User: The target here is ribonuclease VapC from Niveispirillum, possibly just one domain of it, and the starting binder is a 72-residue minibinder. What is this target, and where does the binder sit?
Target sequence: MIVLDTNVLSALMAAKRNPGIVAWADRFRVEDFWTTTINIFELRHGIERVKDAVRRADLDAMYKRVIPAMIGDRLLLVDEVSAHASAVLKARREKDGIVQEIRDTLIAGICVVHGATLATRNVRHFADAGVQLVDPWDEAANT
Starting binder: EEGALFIFLLIVAIIIALERYIKYLKKKKEESGDEDLDKKIEEGEKAKEDLDKLAKKYKKKMRERSKERKNQ

Predicted starting complex, target first:
Amino acid sequence: MIVLDTNVLSALMAAKRNPGIVAWADRFRVEDFWTTTINIFELRHGIERVKDAVRRADLDAMYKRVIPAMIGDRLLLVDEVSAHASAVLKARREKDGIVQEIRDTLIAGICVVHGATLATRNVRHFADAGVQLVDPWDEAANT
Amino acid sequence: EEGALFIFLLIVAIIIALERYIKYLKKKKEESGDEDLDKKIEEGEKAKEDLDKLAKKYKKKMRERSKERKNQ
Repeated sequence: MIVLDTNVLSALMAAKRNPGIVAWADRFRVEDFWTTTINIFELRHGIERVKDAVRRADLDAMYKRVIPAMIGDRLLLVDEVSAHASAVLKARREKDGIVQEIRDTLIAGICVVHGATLATRNVRHFADAGVQLVDPWDEAANT
Repeated sequence: EEGALFIFLLIVAIIIALERYIKYLKKKKEESGDEDLDKKIEEGEKAKEDLDKLAKKYKKKMRERSKERKNQ
């Protein structure tokens, strides 16, 4: 189970500009790819705020073809168990003086509950969160 | 293994660009009445149909590759 963060999903929607990320993703089974409803919110919000109507329409069309093909129904929710795990994580990181963005904390909690690996460019946002991490940009660059 | 995912994603990007081009031609035809644009629109729609078939082929290859790895 590999949870794709918003930056990874965005890169897959822009494959020509991100061939190394697509090559990294192509190493796995399509069934291994999950994401969260938080990541969908971030991706959709990013699309909806694009000022250029032509570019916004192109991104919407890309989303509607790519996300069902790669993710399908493999969406993880912020449920009671994940919310609890996120709250525990948030309290511990506060005691350590770590500034946390709530969306990142919730994503981390979801990944912990499911024993998932999080694929993200922002590995330091999740440092010491008890989440297995992979940075596809680091792996694509470090061959 | 093949770069089936990359090819699929590239084909989808081309389809989207082609859809925008066809929409532009249809709008230009409405404004001008130029019937020579009908041929270009038809050619564009045929190309999109062929690309849709190719995208489905590579989407299937992605899933077949996944099943192959699972069975190993």

Expert: VapC is the toxin half of a bacterial toxin-antitoxin pair, an enzyme that cuts RNA. The binder's two helices cover a mostly greasy site on it: the target's L12, A15, P19, V22, A25, V30, V54, A61, M62, V66, A69 and M70. Charges dot that surface, notably the target's D26, E31, D58 and R65. Nothing here was measured in a lab; the structures are computed, and each effect is judged by how convincing the modelled interface looks.

User: Does I16->K, in the binder's first helix, raise, lower or preserve predicted binding to the target?

Expert: It lowers it sharply, by prediction, so the starting design remains the current lead. I16 lies against the target's D58, A61 and M62. With K16 the model no longer places this contact reliably. A likely reason is that a charged side chain sits poorly against the nonpolar A61 and M62, even with an acid nearby.

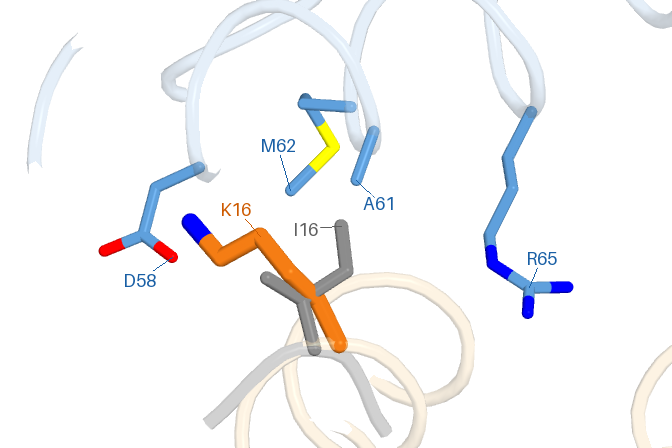
I16->K, with the old side chain in gray, the new one in orange and the target's D58, A61, M62 and R65 in blue. Here and below, any dashes link polar atoms that lie close in one sampled model; some don't hold up in repeat predictions, and the text doesn't count them.

User: I wonder if you could help me understand the effect of R20->I + M62->L on how well the binder recognises the target.

Expert: Predicted recognition suffers, and the lead stays put. R20, in helix 1, packs against the target's V54 and forms a salt bridge with its D58. I20 still touches D58 but, being uncharged, cannot pair with it, which may be part of the cost. In helix 2, M62 rests on the target's V30, while L62 makes only faint contact there and at D26. The two edits can't be separated.

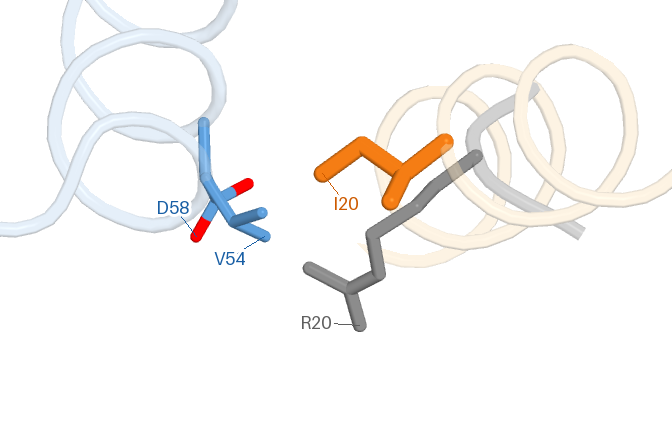
R20->I beside the target's V54 and D58.

User: Is binding impaired by L9->F + R63->K?

Expert: Yes, impaired, according to the model; the lead is unchanged. L9 nestles among the target's L12, A15, V22 and V66. F9 keeps all four and adds M70, so the contact list doesn't explain the loss. Perhaps the larger ring fits less comfortably. On helix 2, R63 only grazes the target's P68 and A69, and K63 loses even that, so its share is unclear.

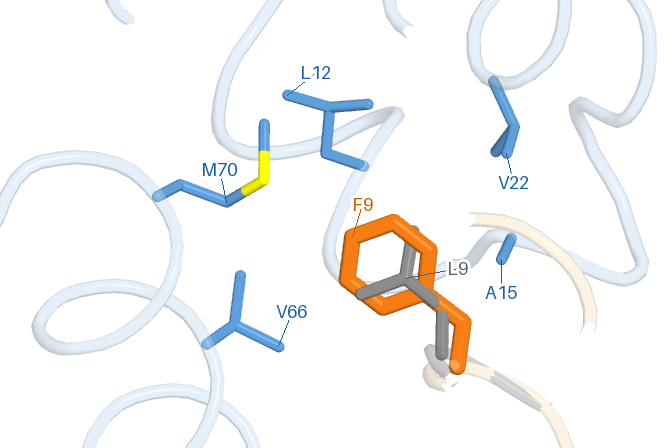
L9->F among the target's L12, A15, V22, V66 and M70.

User: Should I expect R65->Y, in helix 2, to boost binding?

Expert: No, expect no real change in the prediction, and the lead is kept. The binder's R65 has a salt bridge with the target's D26 and a side-chain hydrogen bond to that residue's backbone. Y65 merely packs on D26. Elsewhere, though, the binder's F6 reaches the target's A15, R63 pairs with E31, and S66 hydrogen-bonds to the backbone of F28. Those gains may offset the lost charge pairing.

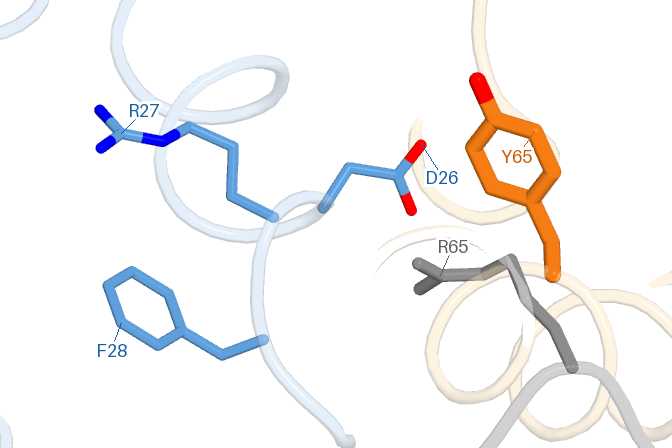
R65->Y near the target's D26, R27 and F28.

User: Does I16->R + R69->E raise, lower or preserve predicted binding?

Expert: It lowers it sharply in the model, and the lead stands. Neither new side chain is placed reliably. I16 gives up its packing on the target's D58, A61 and M62, and R69, near the end of helix 2, gives up a hydrogen bond to the backbone of the target's R27. The pair can't be split, but I16->K alone was similarly damaging, so a charge at position 16 is a reasonable suspect.

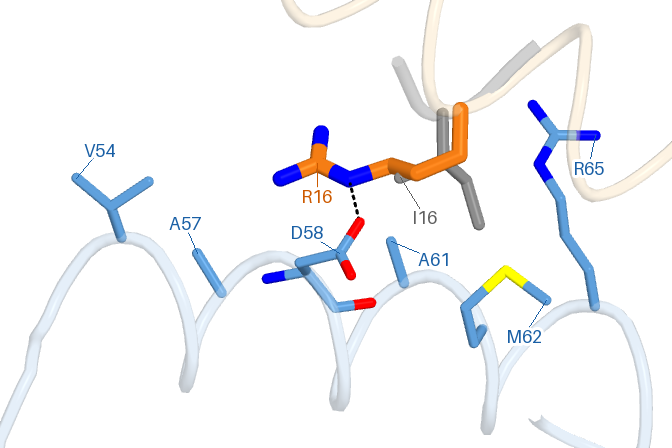
I16->R with the target's V54, A57, D58, A61, M62 and R65.

User: What about G3->H + R20->E? How well would that candidate recognise the target?

Expert: Recognition is predicted to suffer, and the lead holds. E20 still packs on the target's V54, but the salt bridge with D58 gives way to two negative charges close together. That repulsion probably hurts. Position 3, in the loop before helix 1, just brushes the target's D26 with either residue, though its contribution isn't isolated.

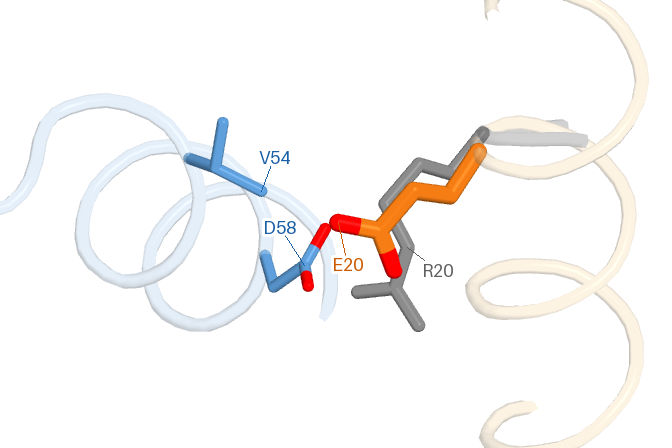
R20->E beside the target's V54 and D58.

User: Is binding impaired by E2->A, in the loop at the binder's start?

Expert: No, it's preserved in the prediction, and the lead doesn't change. E2 hardly meets the target's D26, and A2 has no lasting contact at all. With so little at stake, a neutral result is unsurprising.

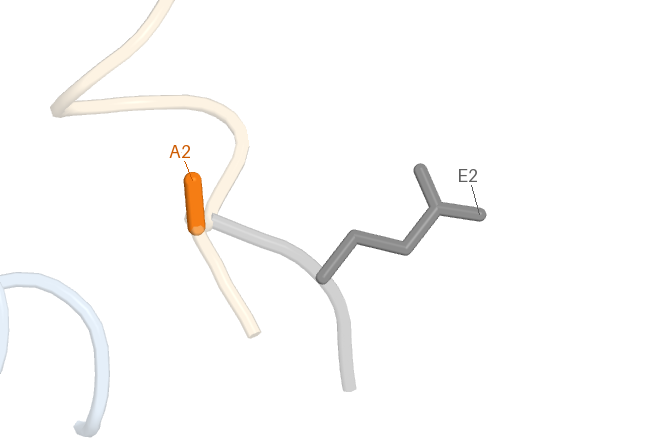
E2->A, with the old binder laid onto the new pose and no target residue close enough to draw.

User: Should I expect E2->Y + L5->F + F6->H + F8->A to boost binding?

Expert: No, expect a steep decline in predicted binding; the lead remains. Before the edits, L5 packs on the target's V22, A25, D26 and M70, F6 on P19 and V22, and F8 on A69. None of the four new residues is placed with confidence. Histidine is more polar than phenylalanine and alanine much smaller, so greasy contact is probably lost, but no single edit can be blamed.

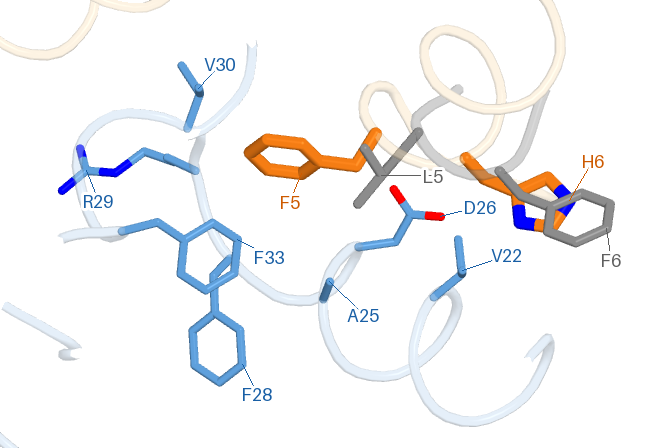
L5->F and F6->H near the target's V22, A25, D26, F28, R29, V30 and F33.

User: Does L5->I, on its own, raise, lower or preserve predicted binding?

Expert: It raises it, by prediction, and this candidate becomes the current lead. I5 keeps its packing on the target's A25, D26 and M70 and its own backbone hydrogen bond to D26, while dropping V22. F6 gains a backbone hydrogen bond to D26 too. Against that, the binder's R20 loses V54, R65 its salt bridge with D26, and S66 its packing on R29. The contacts alone don't account for the gain; isoleucine's shape may simply suit this spot.

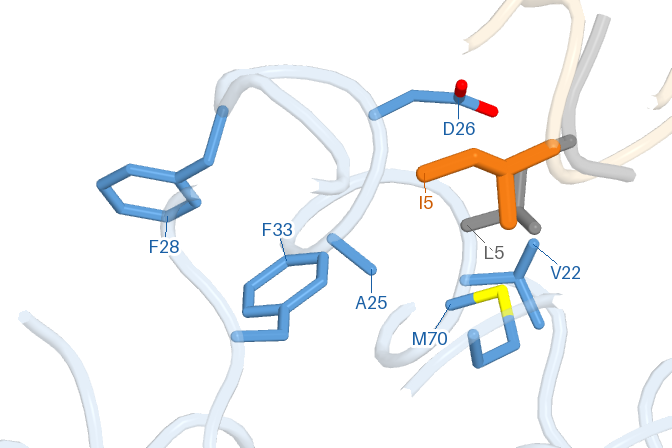
L5->I with the target's V22, A25, D26, F28, F33 and M70.

User: Building on that lead, what do I16->V + K23->R + S66->D + R69->L do to recognition?

Expert: Recognition improves in the prediction, and all four edits carry forward. V16 is smaller but still greasy, and keeps the target's D58, A61 and M62. K23, idle before, becomes R23 with a salt bridge to D58, a plausible help. D66 and L69 show no steady contact, as was true of S66 and R69 in the previous lead. The binder's I15 now packs on the target's R65, and the binder's own R65 hydrogen-bonds to the backbone of D26 and F28. Credit belongs to the set.

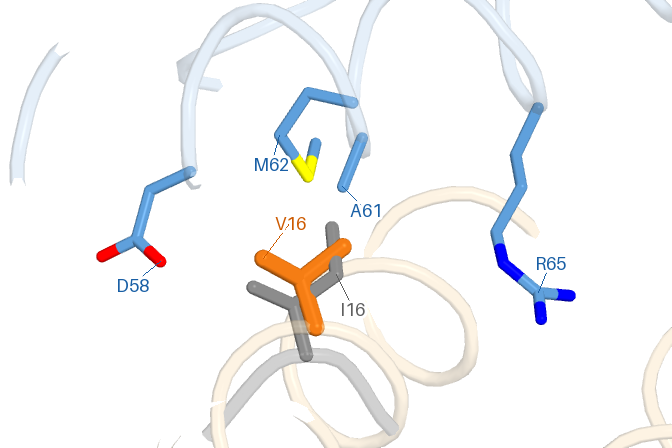
I16->V near the target's D58, A61, M62 and R65.

User: Is binding impaired by I5->F?

Expert: Yes, severely, by prediction, so the lead keeps I5. F5 holds on to the target's A25, D26 and M70 and even adds V30 and F33. However, its backbone hydrogen bond to D26 disappears, as does F6's. The bulky ring may disturb how this stretch of helix settles, so more contact isn't necessarily better contact.

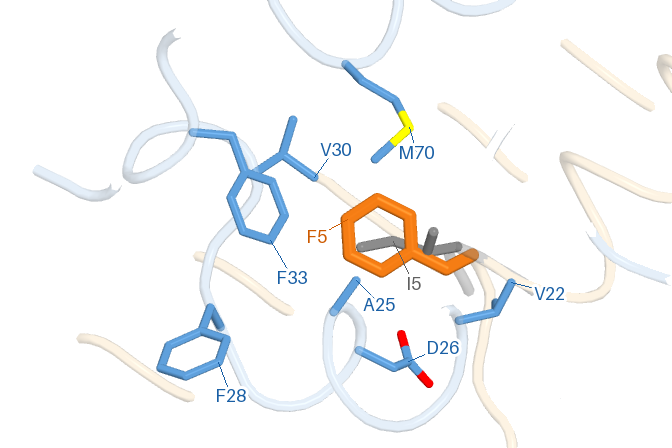
I5->F with the target's V22, A25, D26, F28, V30, F33 and M70.

User: Should I expect A4->P + A55->E to boost binding?

Expert: Yes, a boost is likely in the model, and the new lead carries both edits. At the start of helix 1, A4 has a backbone hydrogen bond to the target's D26, whereas P4 scarcely meets it. In helix 2, A55 touches nothing, while E55 forms a salt bridge with the target's R65. That opposite-charge pairing is the likelier source of the gain, though the edits weren't separated.

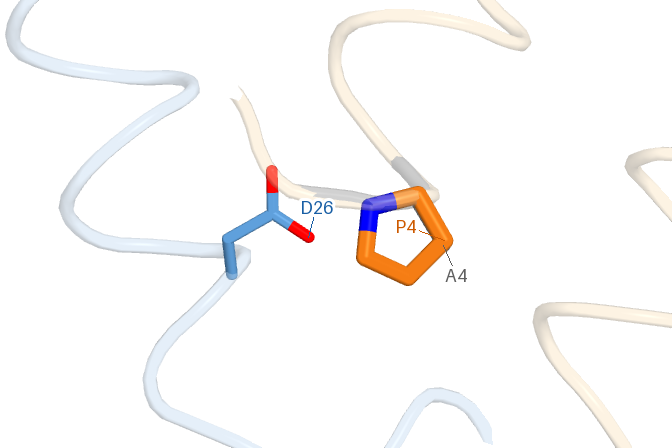
A4->P beside the target's D26.

User: Does I5->M + L9->M + M62->E + L69->F raise, lower or preserve predicted binding?

Expert: It lowers it drastically, by prediction, and the lead is untouched. M5 swaps the target's D26 and V30 for V22 in its packing, and M9 loses L12 and V22 but gains M70. E62 still packs on V30, yet puts a negative charge near D26, which is probably unfavorable. F69 stays on R29, as L69 did. The binder's R23 also loses its salt bridge with D58, and D66 its contacts with V30 and E31. The blame can't be divided.

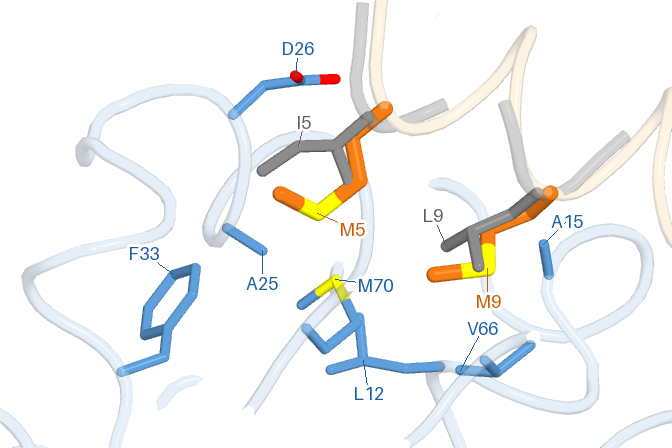
I5->M and L9->M with the target's L12, A15, A25, D26, F33, V66 and M70.

User: How does F6->L affect recognition of the target?

Expert: Predicted recognition looks essentially the same, so the lead is retained. L6 gives up the target's P19 but keeps V22 and the backbone hydrogen bond to D26, while the binder's D66 now packs on E31. Both side chains are greasy, which may be what matters most here.

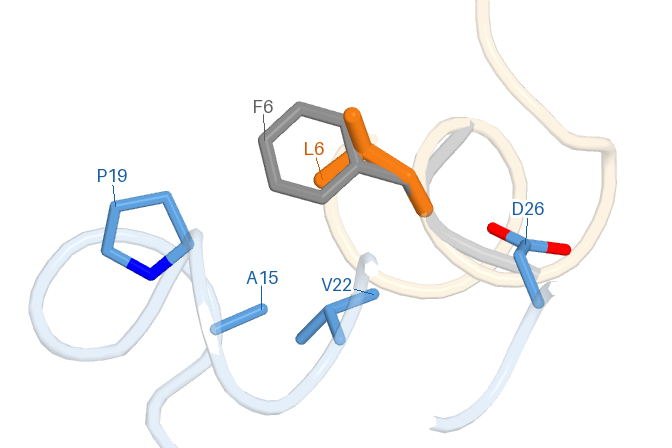
F6->L near the target's A15, P19, V22 and D26.

User: Is binding impaired by E2->D?

Expert: No, it's preserved, as far as the model can tell, and the lead stays. Neither acid has a steady target contact, and the charge is the same. The binder's K70 does end up near the target's R29, a like-charge pairing with no visible cost.

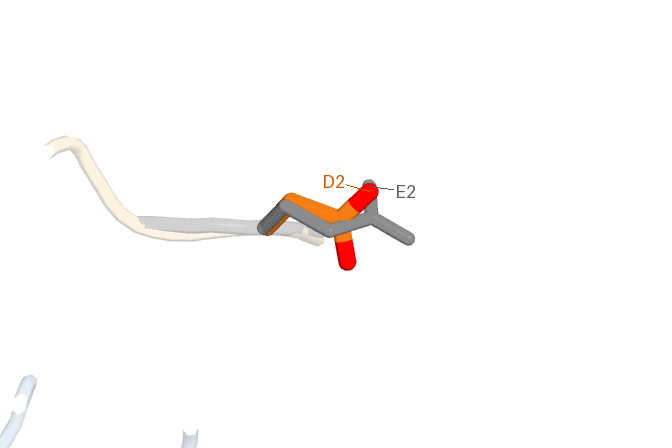
E2->D, with no target residue close enough to draw.

User: Should I expect M62->I to boost binding?

Expert: No, expect no change in the prediction; the lead is kept. I62 packs on the target's V30 just as M62 does, one nonpolar side chain replacing another. Elsewhere, the binder's K70 gains packing on R29 while K59 loses A69.

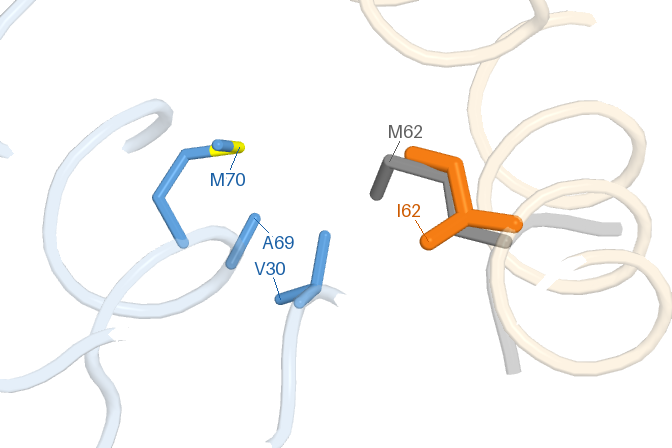
M62->I near the target's V30, A69 and M70.

User: Which candidate stands as the overall best, then?

Expert: The one that adds A4->P + A55->E to the earlier L5->I and I16->V + K23->R + S66->D + R69->L. It is predicted to be far better than the starting design, though whether it really binds is unknown.
Final binder: EEGPIFIFLLIVAIIVALERYIRYLKKKKEESGDEDLDKKIEEGEKAKEDLDKLEKKYKKKMRERDKELKNQ

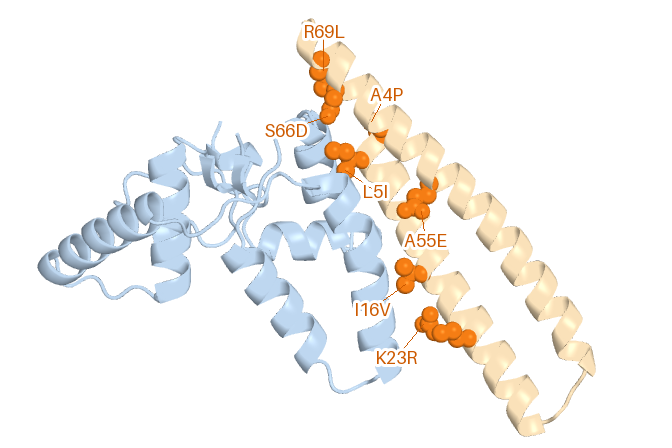
The whole final complex, target in pale blue and binder in pale orange, with side chains that differ from the start as orange spheres.

User: What does this target want from a binder?

Expert: The predictions favor a greasy ridge along helix 1, flanked by well-matched charges. Position 5 does best with isoleucine: leucine is workable, phenylalanine costs a great deal, and methionine appeared only in a failing combination. Position 9 looks best left as leucine, though its replacements were never tested alone. Position 16 needs an aliphatic side chain, isoleucine or valine, and lysine there is very costly. Position 6 accepts phenylalanine or leucine, and position 62 methionine or isoleucine.

For charge, arginine at 20 and 23 can pair with the target's D58, while acids at 19, 52 and 55 can pair with its R65. Losing the arginine at 20 coincided with weaker predictions both times, always alongside another edit. Position 65 tolerates arginine or tyrosine, and position 2 hardly matters. What to avoid is charge against the greasy patch, acids beside the target's D26 or D58, and extra bulk at position 5, even when it adds contacts.